# Designing a minibinder against a DUF4352 protein

A binder at this site had to cover greasy helical side chains and exposed strand tyrosines while also satisfying nearby charges and backbone groups. The target was a DUF4352 domain-containing protein from Calditerrivibrio nitroreducens, and the minibinder had 81 residues. All structures and binding outcomes here came from computation, not experiment.

Target sequence: MKKLVYLAILVFLTGCFSSSFNYKTDKTLKQNFAYSQKAGDMVLYYNIKLTNTDKVLDINIKNVSNMFIKGLSLDITDDSGKLNKYLYIGNIKNLNSKTVSLEVDKNLSKLYIAFKYEIMPEDAFLNPDKSDNGLFEKTEKTILIIK

Starting binder: MVVVLDEGRFRMALRGEPLKVLVVRNRNDPRLFTVVIKDEDDEHLAQFDVRAASFEEVQRIVREELPRYADKLRELQRARS

Predicted complex (target, then binder):
């Protein structure tokens, strides 16, 4: 309840901060996605919508492992070196997902995504006093085709 | 190629709730920072961009502005009820 109150307050702070992300847990996601791309412990499902100047990507990041993903972040770049976008996703329980939206130049044909996260059994996440058990830091990389 | 992030981290409290703050400098624009607000479990609470000269300035901005907006928003909500 307190976290939801702070989150709601932060979402309303549009005049001084740039809020850019729509986060949801995908236990019951009903959105259809036209494209997919595997990245290690995850599958990215995505749609591409073209506007006048941009491509808008809705990206559903699904944890397809039997492990808990903690502290997932994405570092997104392109071939030109002009795009540099950092997205913090957070935690994804096994078989759950989170969706983010991203706008990029309409002429861009692919994205390079570097993932950083920790992966562990769910009981290690729930019982952090056993801090060394089963914890692995991971980096993954993939390419999204967004023609 | 190895991607190295230019990061700063600090903790703060907002209305008694402990928060973790991650600040990431943009590689293409050294005055542009992405600020991530997390809870103690590393779950995402908010993310936004800030223009500043340094990590110290970002930290000062976040520490000063976040409570002001939280207080102001609650004040407006009370006035409506």
């Amino acid at each position: 309840m307190k976290k939801l109150v702070y989150l709601a307050i932060l979402v309303f702070l549009t005049g001084c901060f740039s809020s850019s992300f729509n986060y949801k847990t995908d236990k019951t996601l009903k959105q259809n996605f036209a494209y997919s791309q595997k990245a290690g412990d995850m599958v990215l499902y995505y749609n591409i919508k073209l506007t006048n100047t941009d491509k808008v990507l809705d990206i559903n990041i699904k944890n397809v492992s039997n492990m808990f993903i903690k502290g997932l972040s994405l570092d997104i770049t392109d071939d030109s070196g002009k795009l540099n976008k950092y997205l913090y996703i957070g935690n994804i329980k096994n078989l759950n997902s989170k969706t983010v939206s991203l706008e990029v130049d309409k002429n861009l044909s692919k994205l390079y995504i570097a993932f950083k996260y920790e992966i562990m059994p769910e009981d290690a996440f729930l019982n952090p006093d056993k801090s060394d058990n089963g914890l692995f830091e991971k980096t993954e990389k993939t390419i999204l085709i967004i023609k | 190629m190895v991607v190295v992030l230019d990061e700063g981290r600090f903790r703060m409290a907002l209305r008694g709730e402990p928060l973790k703050v991650l600040v990431v400098r943009n590689r293409n624009d050294p005055r542009l920072f992405t600020v991530v607000i997390k809870d103690e479990d590393d779950e995402h609470l908010a993310q936004f961009d800030v223009r500043a000269a340094s990590f110290e300035e970002v930290q000062r901005i976040v520490r000063e502005e976040l409570p002001r907006y939280a207080d102001k928003l609650r004040e407006l909500q009370r006035a409506r009820s």

Each design mutated the incumbent, the best binder so far. Residues are the binder's unless marked as the target's.

Design 1. p.Val36Ile/p.Leu73Phe enlarged a strand residue resting on target Tyr88 and a helix residue against target Ile9. The predicted binding outlook was strongly negative. No reliable pose emerged; either larger side chain may have crowded the interface.

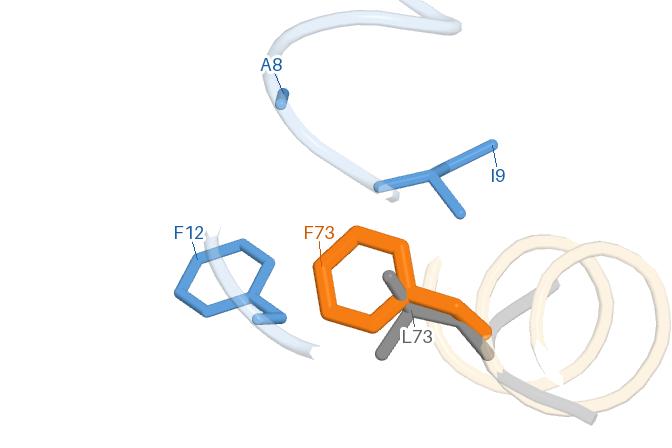
p.Leu73Phe on the earlier pose near target Ala8, Ile9 and Phe12, with the old side chain gray, the new orange and target residues blue. Here and below, any dashes link polar atoms that lie close in one sampled model; the text goes by what most predictions agree on, which may be fewer bonds.

Design 2. In p.Leu14Gln/p.His44Lys, strand residue Leu14 had touched target Tyr6, while loop residue His44 had hydrogen-bonded to target Tyr23 and leaned on it and Tyr88. The model expected greatly diminished binding. The complex was uncertain, perhaps because flexible polar chains suited these aromatic neighbors poorly.

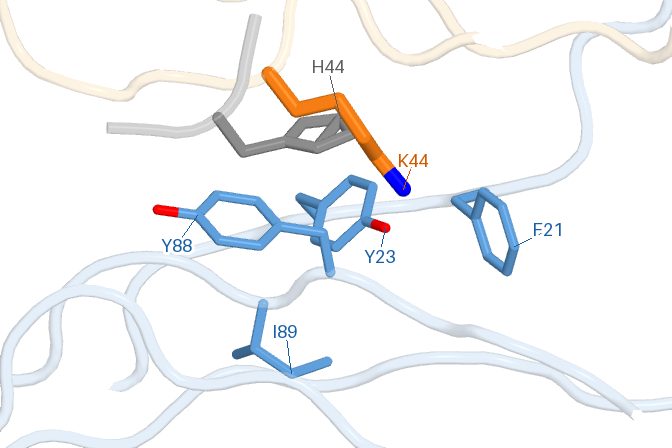
p.His44Lys on the earlier pose, near target Tyr23 and Tyr88.

Design 3. p.Glu43Asp shortened a loop acid that hydrogen-bonded to target Asn91 and formed a salt bridge with target Lys98. The predicted effect on binding was favorable, making this the incumbent. In a shifted pose, Asp43 kept the bridge and the bond to the target Asn91 backbone but lost the other hydrogen bond. The shorter chain may have held its charge in place at less cost in flexibility.

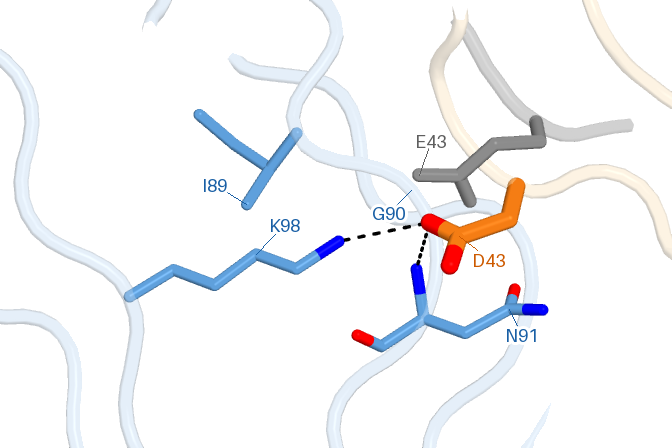
p.Glu43Asp with target Asn91 and Lys98.

Design 4. p.Val3Leu/p.Asp49Ser/p.Glu65Asp changed strand residue Asp49, which lay against target Cys16 and Ser18, and two residues without steady contacts. Relative to the incumbent, the modelled association weakened sharply. The binder could not be placed confidently, and no single mutation could be blamed.

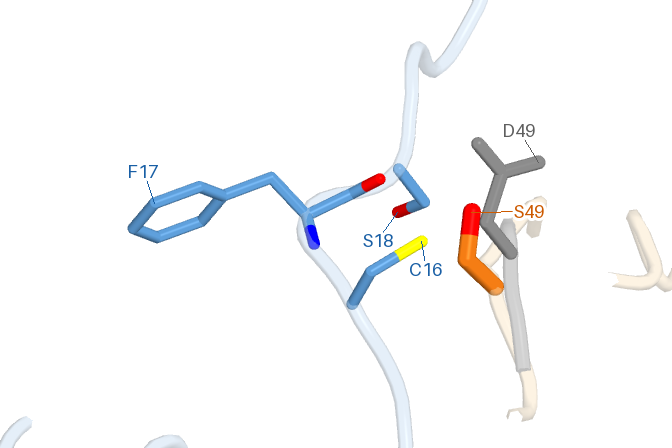
p.Asp49Ser on the earlier pose, near target Cys16 and Ser18.

Design 5. In p.Met1Val/p.Asn26Lys/p.Tyr69Phe, only loop residue Asn26 had held the target steadily, hydrogen-bonding to its Asn84. The computed outlook for binding was very poor, with no dependable pose. Lysine may have been unable to replace the short amide's bonds.

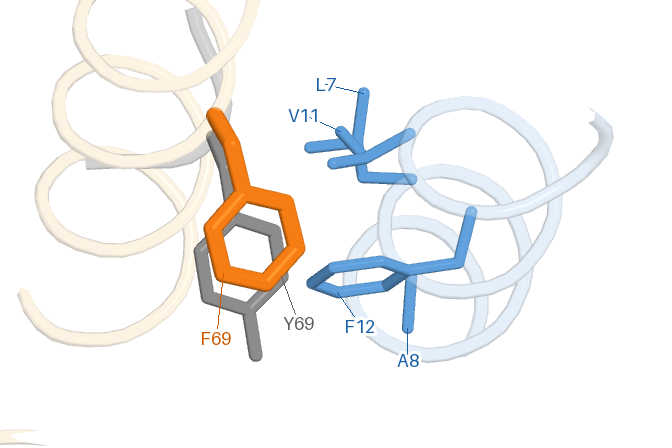
p.Tyr69Phe on the earlier pose, near target Ala8 and Phe12.

Design 6. p.Asp41Tyr/p.Leu76Ile altered a loop residue that touched target Phe125 and bonded through its backbone to target Asn91, plus a helix residue without lasting contacts. The model expected diminished binding. Tyr41 kept both contacts, but the pose moved, Asp43 lost its bridge to target Lys98, and Lys20 approached target Lys70. Poorer charge pairing was a plausible cause.

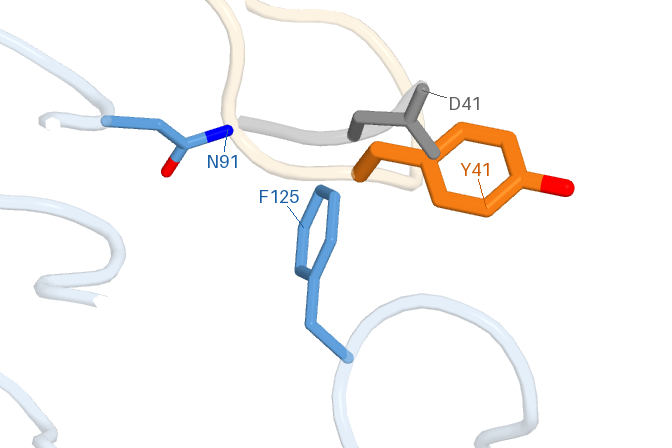
p.Asp41Tyr with target Asn91 and Phe125.

Design 7. p.Val24Glu/p.Asn28Asp put acids at a strand position against target Tyr86 and a loop position bonded to the target Gly81 backbone. The predicted effect was highly unfavorable, and the pose was unresolved. Burying charge against a ring is costly, and aspartate cannot donate hydrogen bonds as asparagine does; either could have mattered.

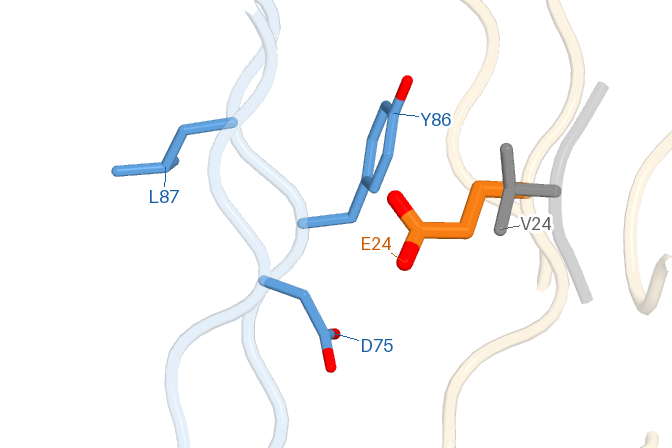
p.Val24Glu on the earlier pose, near target Asp75 and Tyr86.

Design 8. p.Lys38Leu/p.Asp49Ser/p.Arg80Met replaced strand residues touching target Tyr88 (Lys38) and target Cys16 and Ser18 (Asp49), along with a helix arginine lacking stable contacts. The computed association became far weaker, with no trustworthy pose. Two poor designs now shared Ser49, which made it suspect without isolating it.

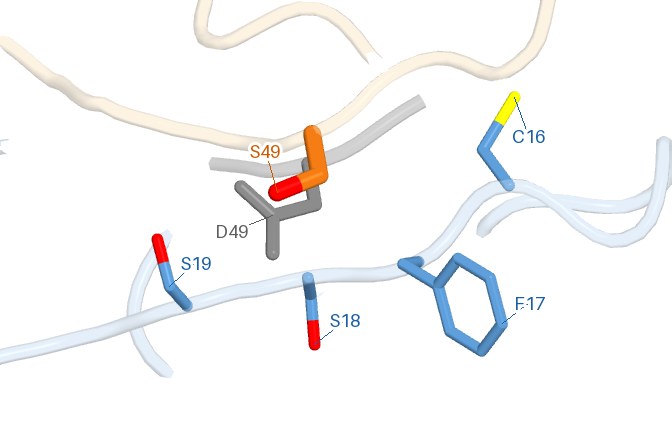
p.Asp49Ser with target Cys16, Phe17 and Ser18.

Design 9. In p.Glu7Leu/p.Arg27Met, Glu7 had no steady partner, whereas loop residue Arg27 paired with target Asp75 and bonded through its backbone to target Asn84. The predicted outlook was negative. In the shifted pose, Met27 merely rested against target Asn84, so the lost polar contacts were the likeliest explanation.

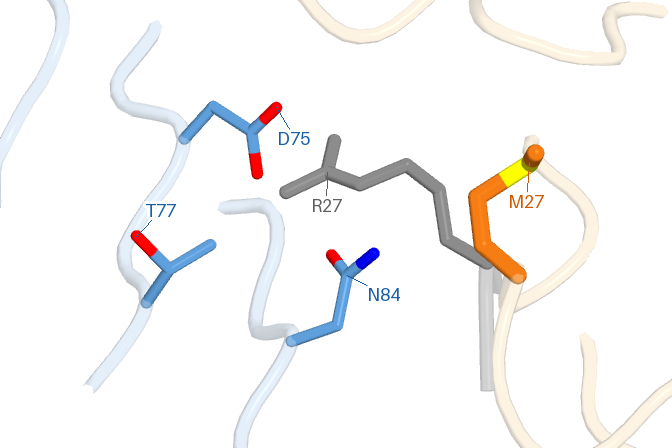
p.Arg27Met with target Asp75 and Asn84.

Design 10. p.Asp42Pro/p.Arg51Ala changed a loop acid that paired with target Lys70 and made a backbone hydrogen bond to target Tyr88, plus a strand arginine with no consistent contact. The model expected much weaker binding and found no convincing pose. Proline lacks both charge and a backbone NH, and may have distorted the loop.

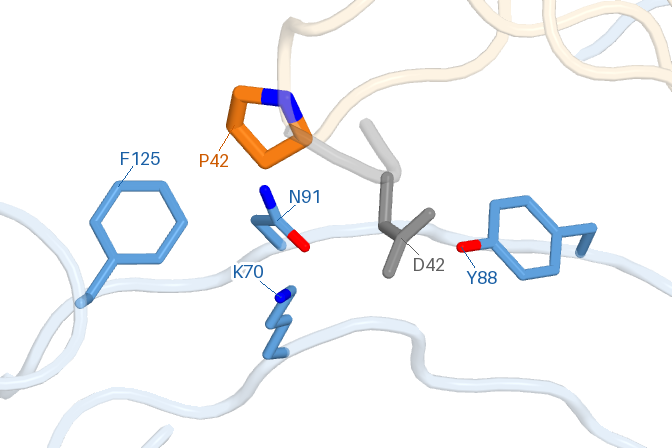
p.Asp42Pro on the earlier pose, near target Lys70 and Tyr88.

Design 11. In p.Thr34Ala/p.Tyr69Lys, strand residue Thr34 had only grazed target Tyr86, and helix residue Tyr69 had no steady contact. The predicted effect was favorable, and this became the incumbent. The pose shifted, with Ala34 still grazing its partner and Lys69 brushing target Leu10 and Leu13. Such faint contacts did not explain the gain.

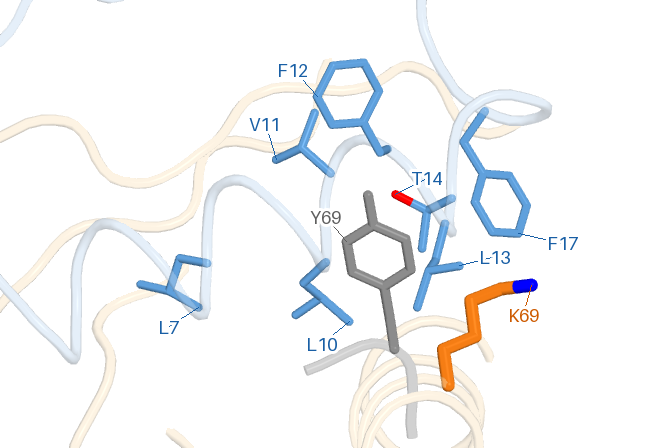
p.Tyr69Lys with target Leu10, Phe12 and Leu13.

Design 12. p.Asn28Ser/p.His44Phe changed loop residues that had bonded to the backbone of target Gly81 and Lys82 (Asn28) and nestled against target Tyr23 and Tyr88 (His44). The modelled association was essentially unaltered, so the incumbent stayed. Ser28 kept the bond to target Gly81, and Phe44 met target Asn22 and Tyr88, apparently an even trade.

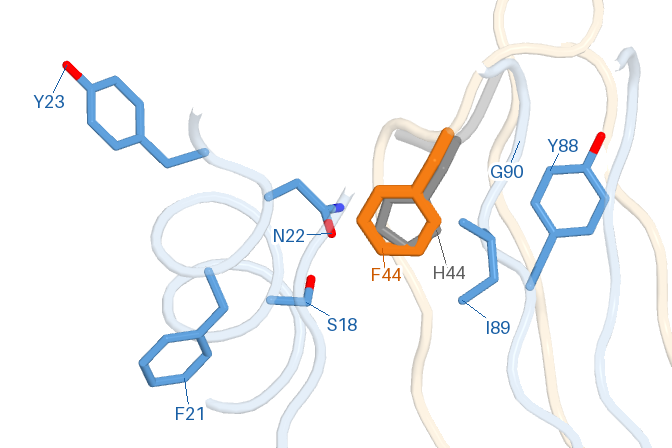
p.His44Phe with target Asn22, Tyr23 and Tyr88.

Design 13. p.His44Phe alone replaced the ring lying against target Tyr23 and Tyr88. The predicted outlook was neutral, and the incumbent remained. Phe44 touched both tyrosines despite a shifted pose, suggesting that either ring could serve.

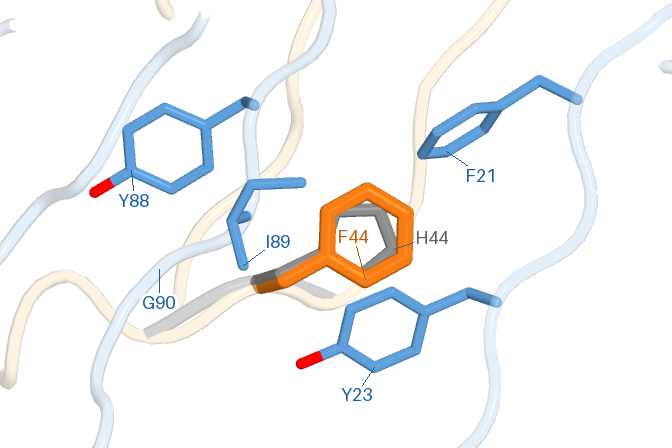
p.His44Phe with target Tyr23 and Tyr88.

Design 14. p.Asp42Gln/p.Lys69Thr removed the acid paired with target Lys70 and the lysine brushing target Leu10 and Leu13. The model expected reduced binding. As the pose moved, Thr69 gained contact with target Ala8, Val11 and Phe12, while Gln42 kept its backbone bond but lost the salt bridge. The missing charge may have outweighed the added packing.

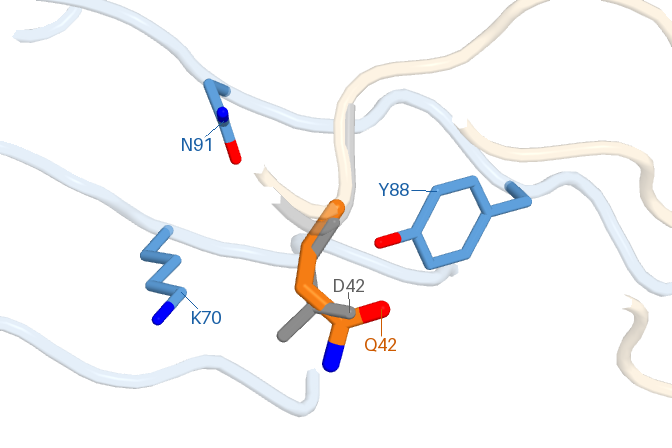
p.Asp42Gln with target Lys70 and Tyr88.

Design 15. p.Phe10Tyr/p.Asn28Ser/p.His44Phe changed a strand residue without steady contacts, the asparagine bonded to target Gly81 and Lys82, and the histidine against target Tyr23 and Tyr88. The computed effect was favorable, giving a new incumbent. Ser28 bonded to target Gly81 and touched Lys82, Phe44 kept both tyrosines, and Asn26 and Val36 gained packing against target Asn84 and Tyr86, respectively. Only Tyr10 distinguished this from design 12, yet it had no steady target contact, so its benefit in this combination was presumably indirect.

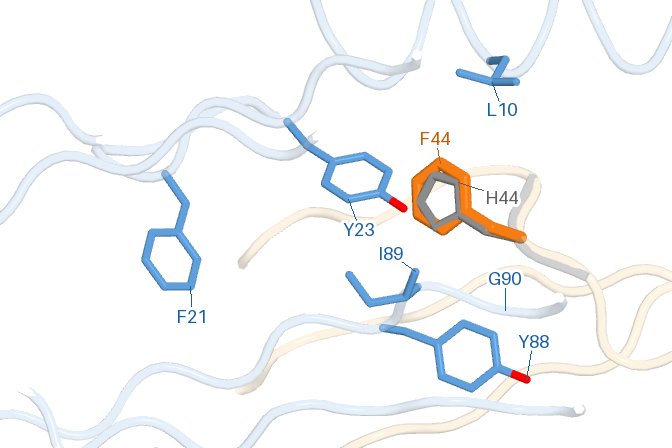
p.His44Phe with target Phe21, Tyr23 and Tyr88.

Design 16. In p.Met12Glu/p.Lys69Phe, strand residue Met12 had no lasting contact, while Lys69 now lay against target Phe12, Cys16 and Phe17. The predicted association weakened drastically, leaving no credible pose. The ring may have fitted poorly, or Glu12 may have unsettled the binder's fold.

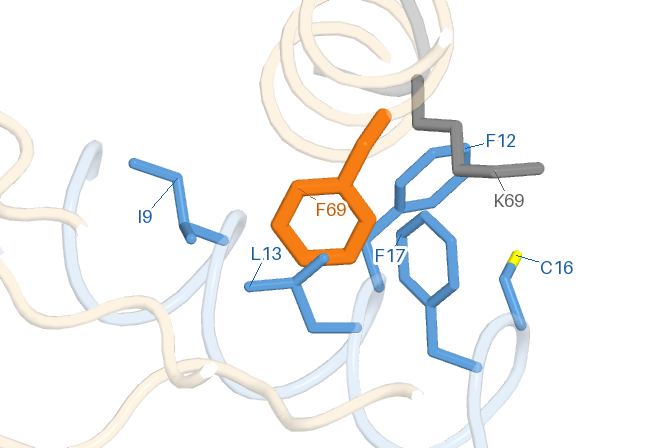
p.Lys69Phe on the earlier pose, near target Phe12, Cys16 and Phe17.

Design 17. p.Asn26Ser/p.Ser28Ala/p.Val36Ala trimmed two loop residues bonded to the backbone of target Asn84 and Gly81, respectively, and the valine against target Tyr86 and Tyr88. The predicted outlook was strongly negative, with no reliable placement. Hydrogen bonding and packing were probably lost together.

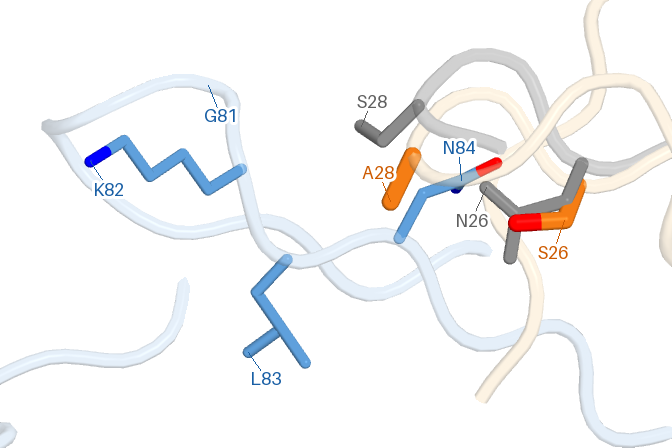
p.Ser28Ala/p.Asn26Ser on the earlier pose, near target Gly81, Lys82 and Asn84.

Design 15 was the overall best, with a confidently modelled interface and predicted binding far better than at the start. It carried p.Phe10Tyr/p.Asn28Ser/p.Thr34Ala/p.Glu43Asp/p.His44Phe/p.Tyr69Lys.

Final binder: MVVVLDEGRYRMALRGEPLKVLVVRNRSDPRLFAVVIKDEDDDFLAQFDVRAASFEEVQRIVREELPRKADKLRELQRARS

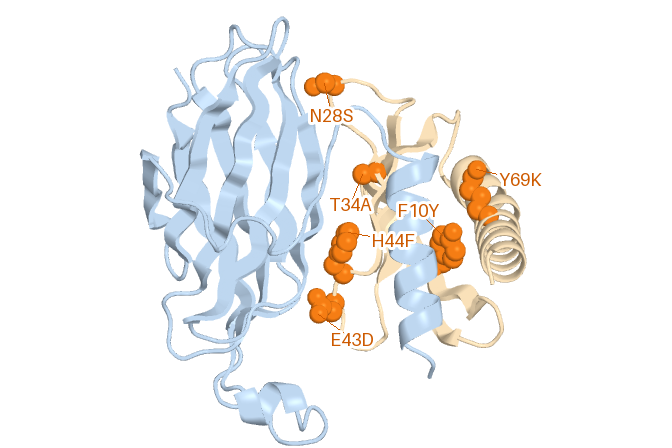
The final complex, with the target pale blue, the binder pale orange and side chains differing from the start as orange spheres.

The predictions favored complementary charges: Arg27 for target Asp75, Asp42 for target Lys70, and Asp43, preferred over glutamate, for target Lys98. They favored compact hydrogen-bonding residues, Asn26 and either serine or asparagine at 28, along the backbone of target Gly81 to Asn84. Target Tyr86 and Tyr88 were covered by Leu22, Val24, Ala34, Val36, Lys38 and a ring at 44, while Gln47 bonded to their backbone. Leu14, Leu45, Ala46, Phe48, Lys69 and Leu73 covered the target's hydrophobic helical surface, and Tyr10 appeared to help indirectly.

The predictions disfavored designs that removed those salt bridges, put new charges against the target's tyrosines, resized Val36, or introduced Pro42, Ser49 or bulky rings at 41, 69 or 73. Each of these changes came with other mutations, so they remained cautions rather than isolated effects.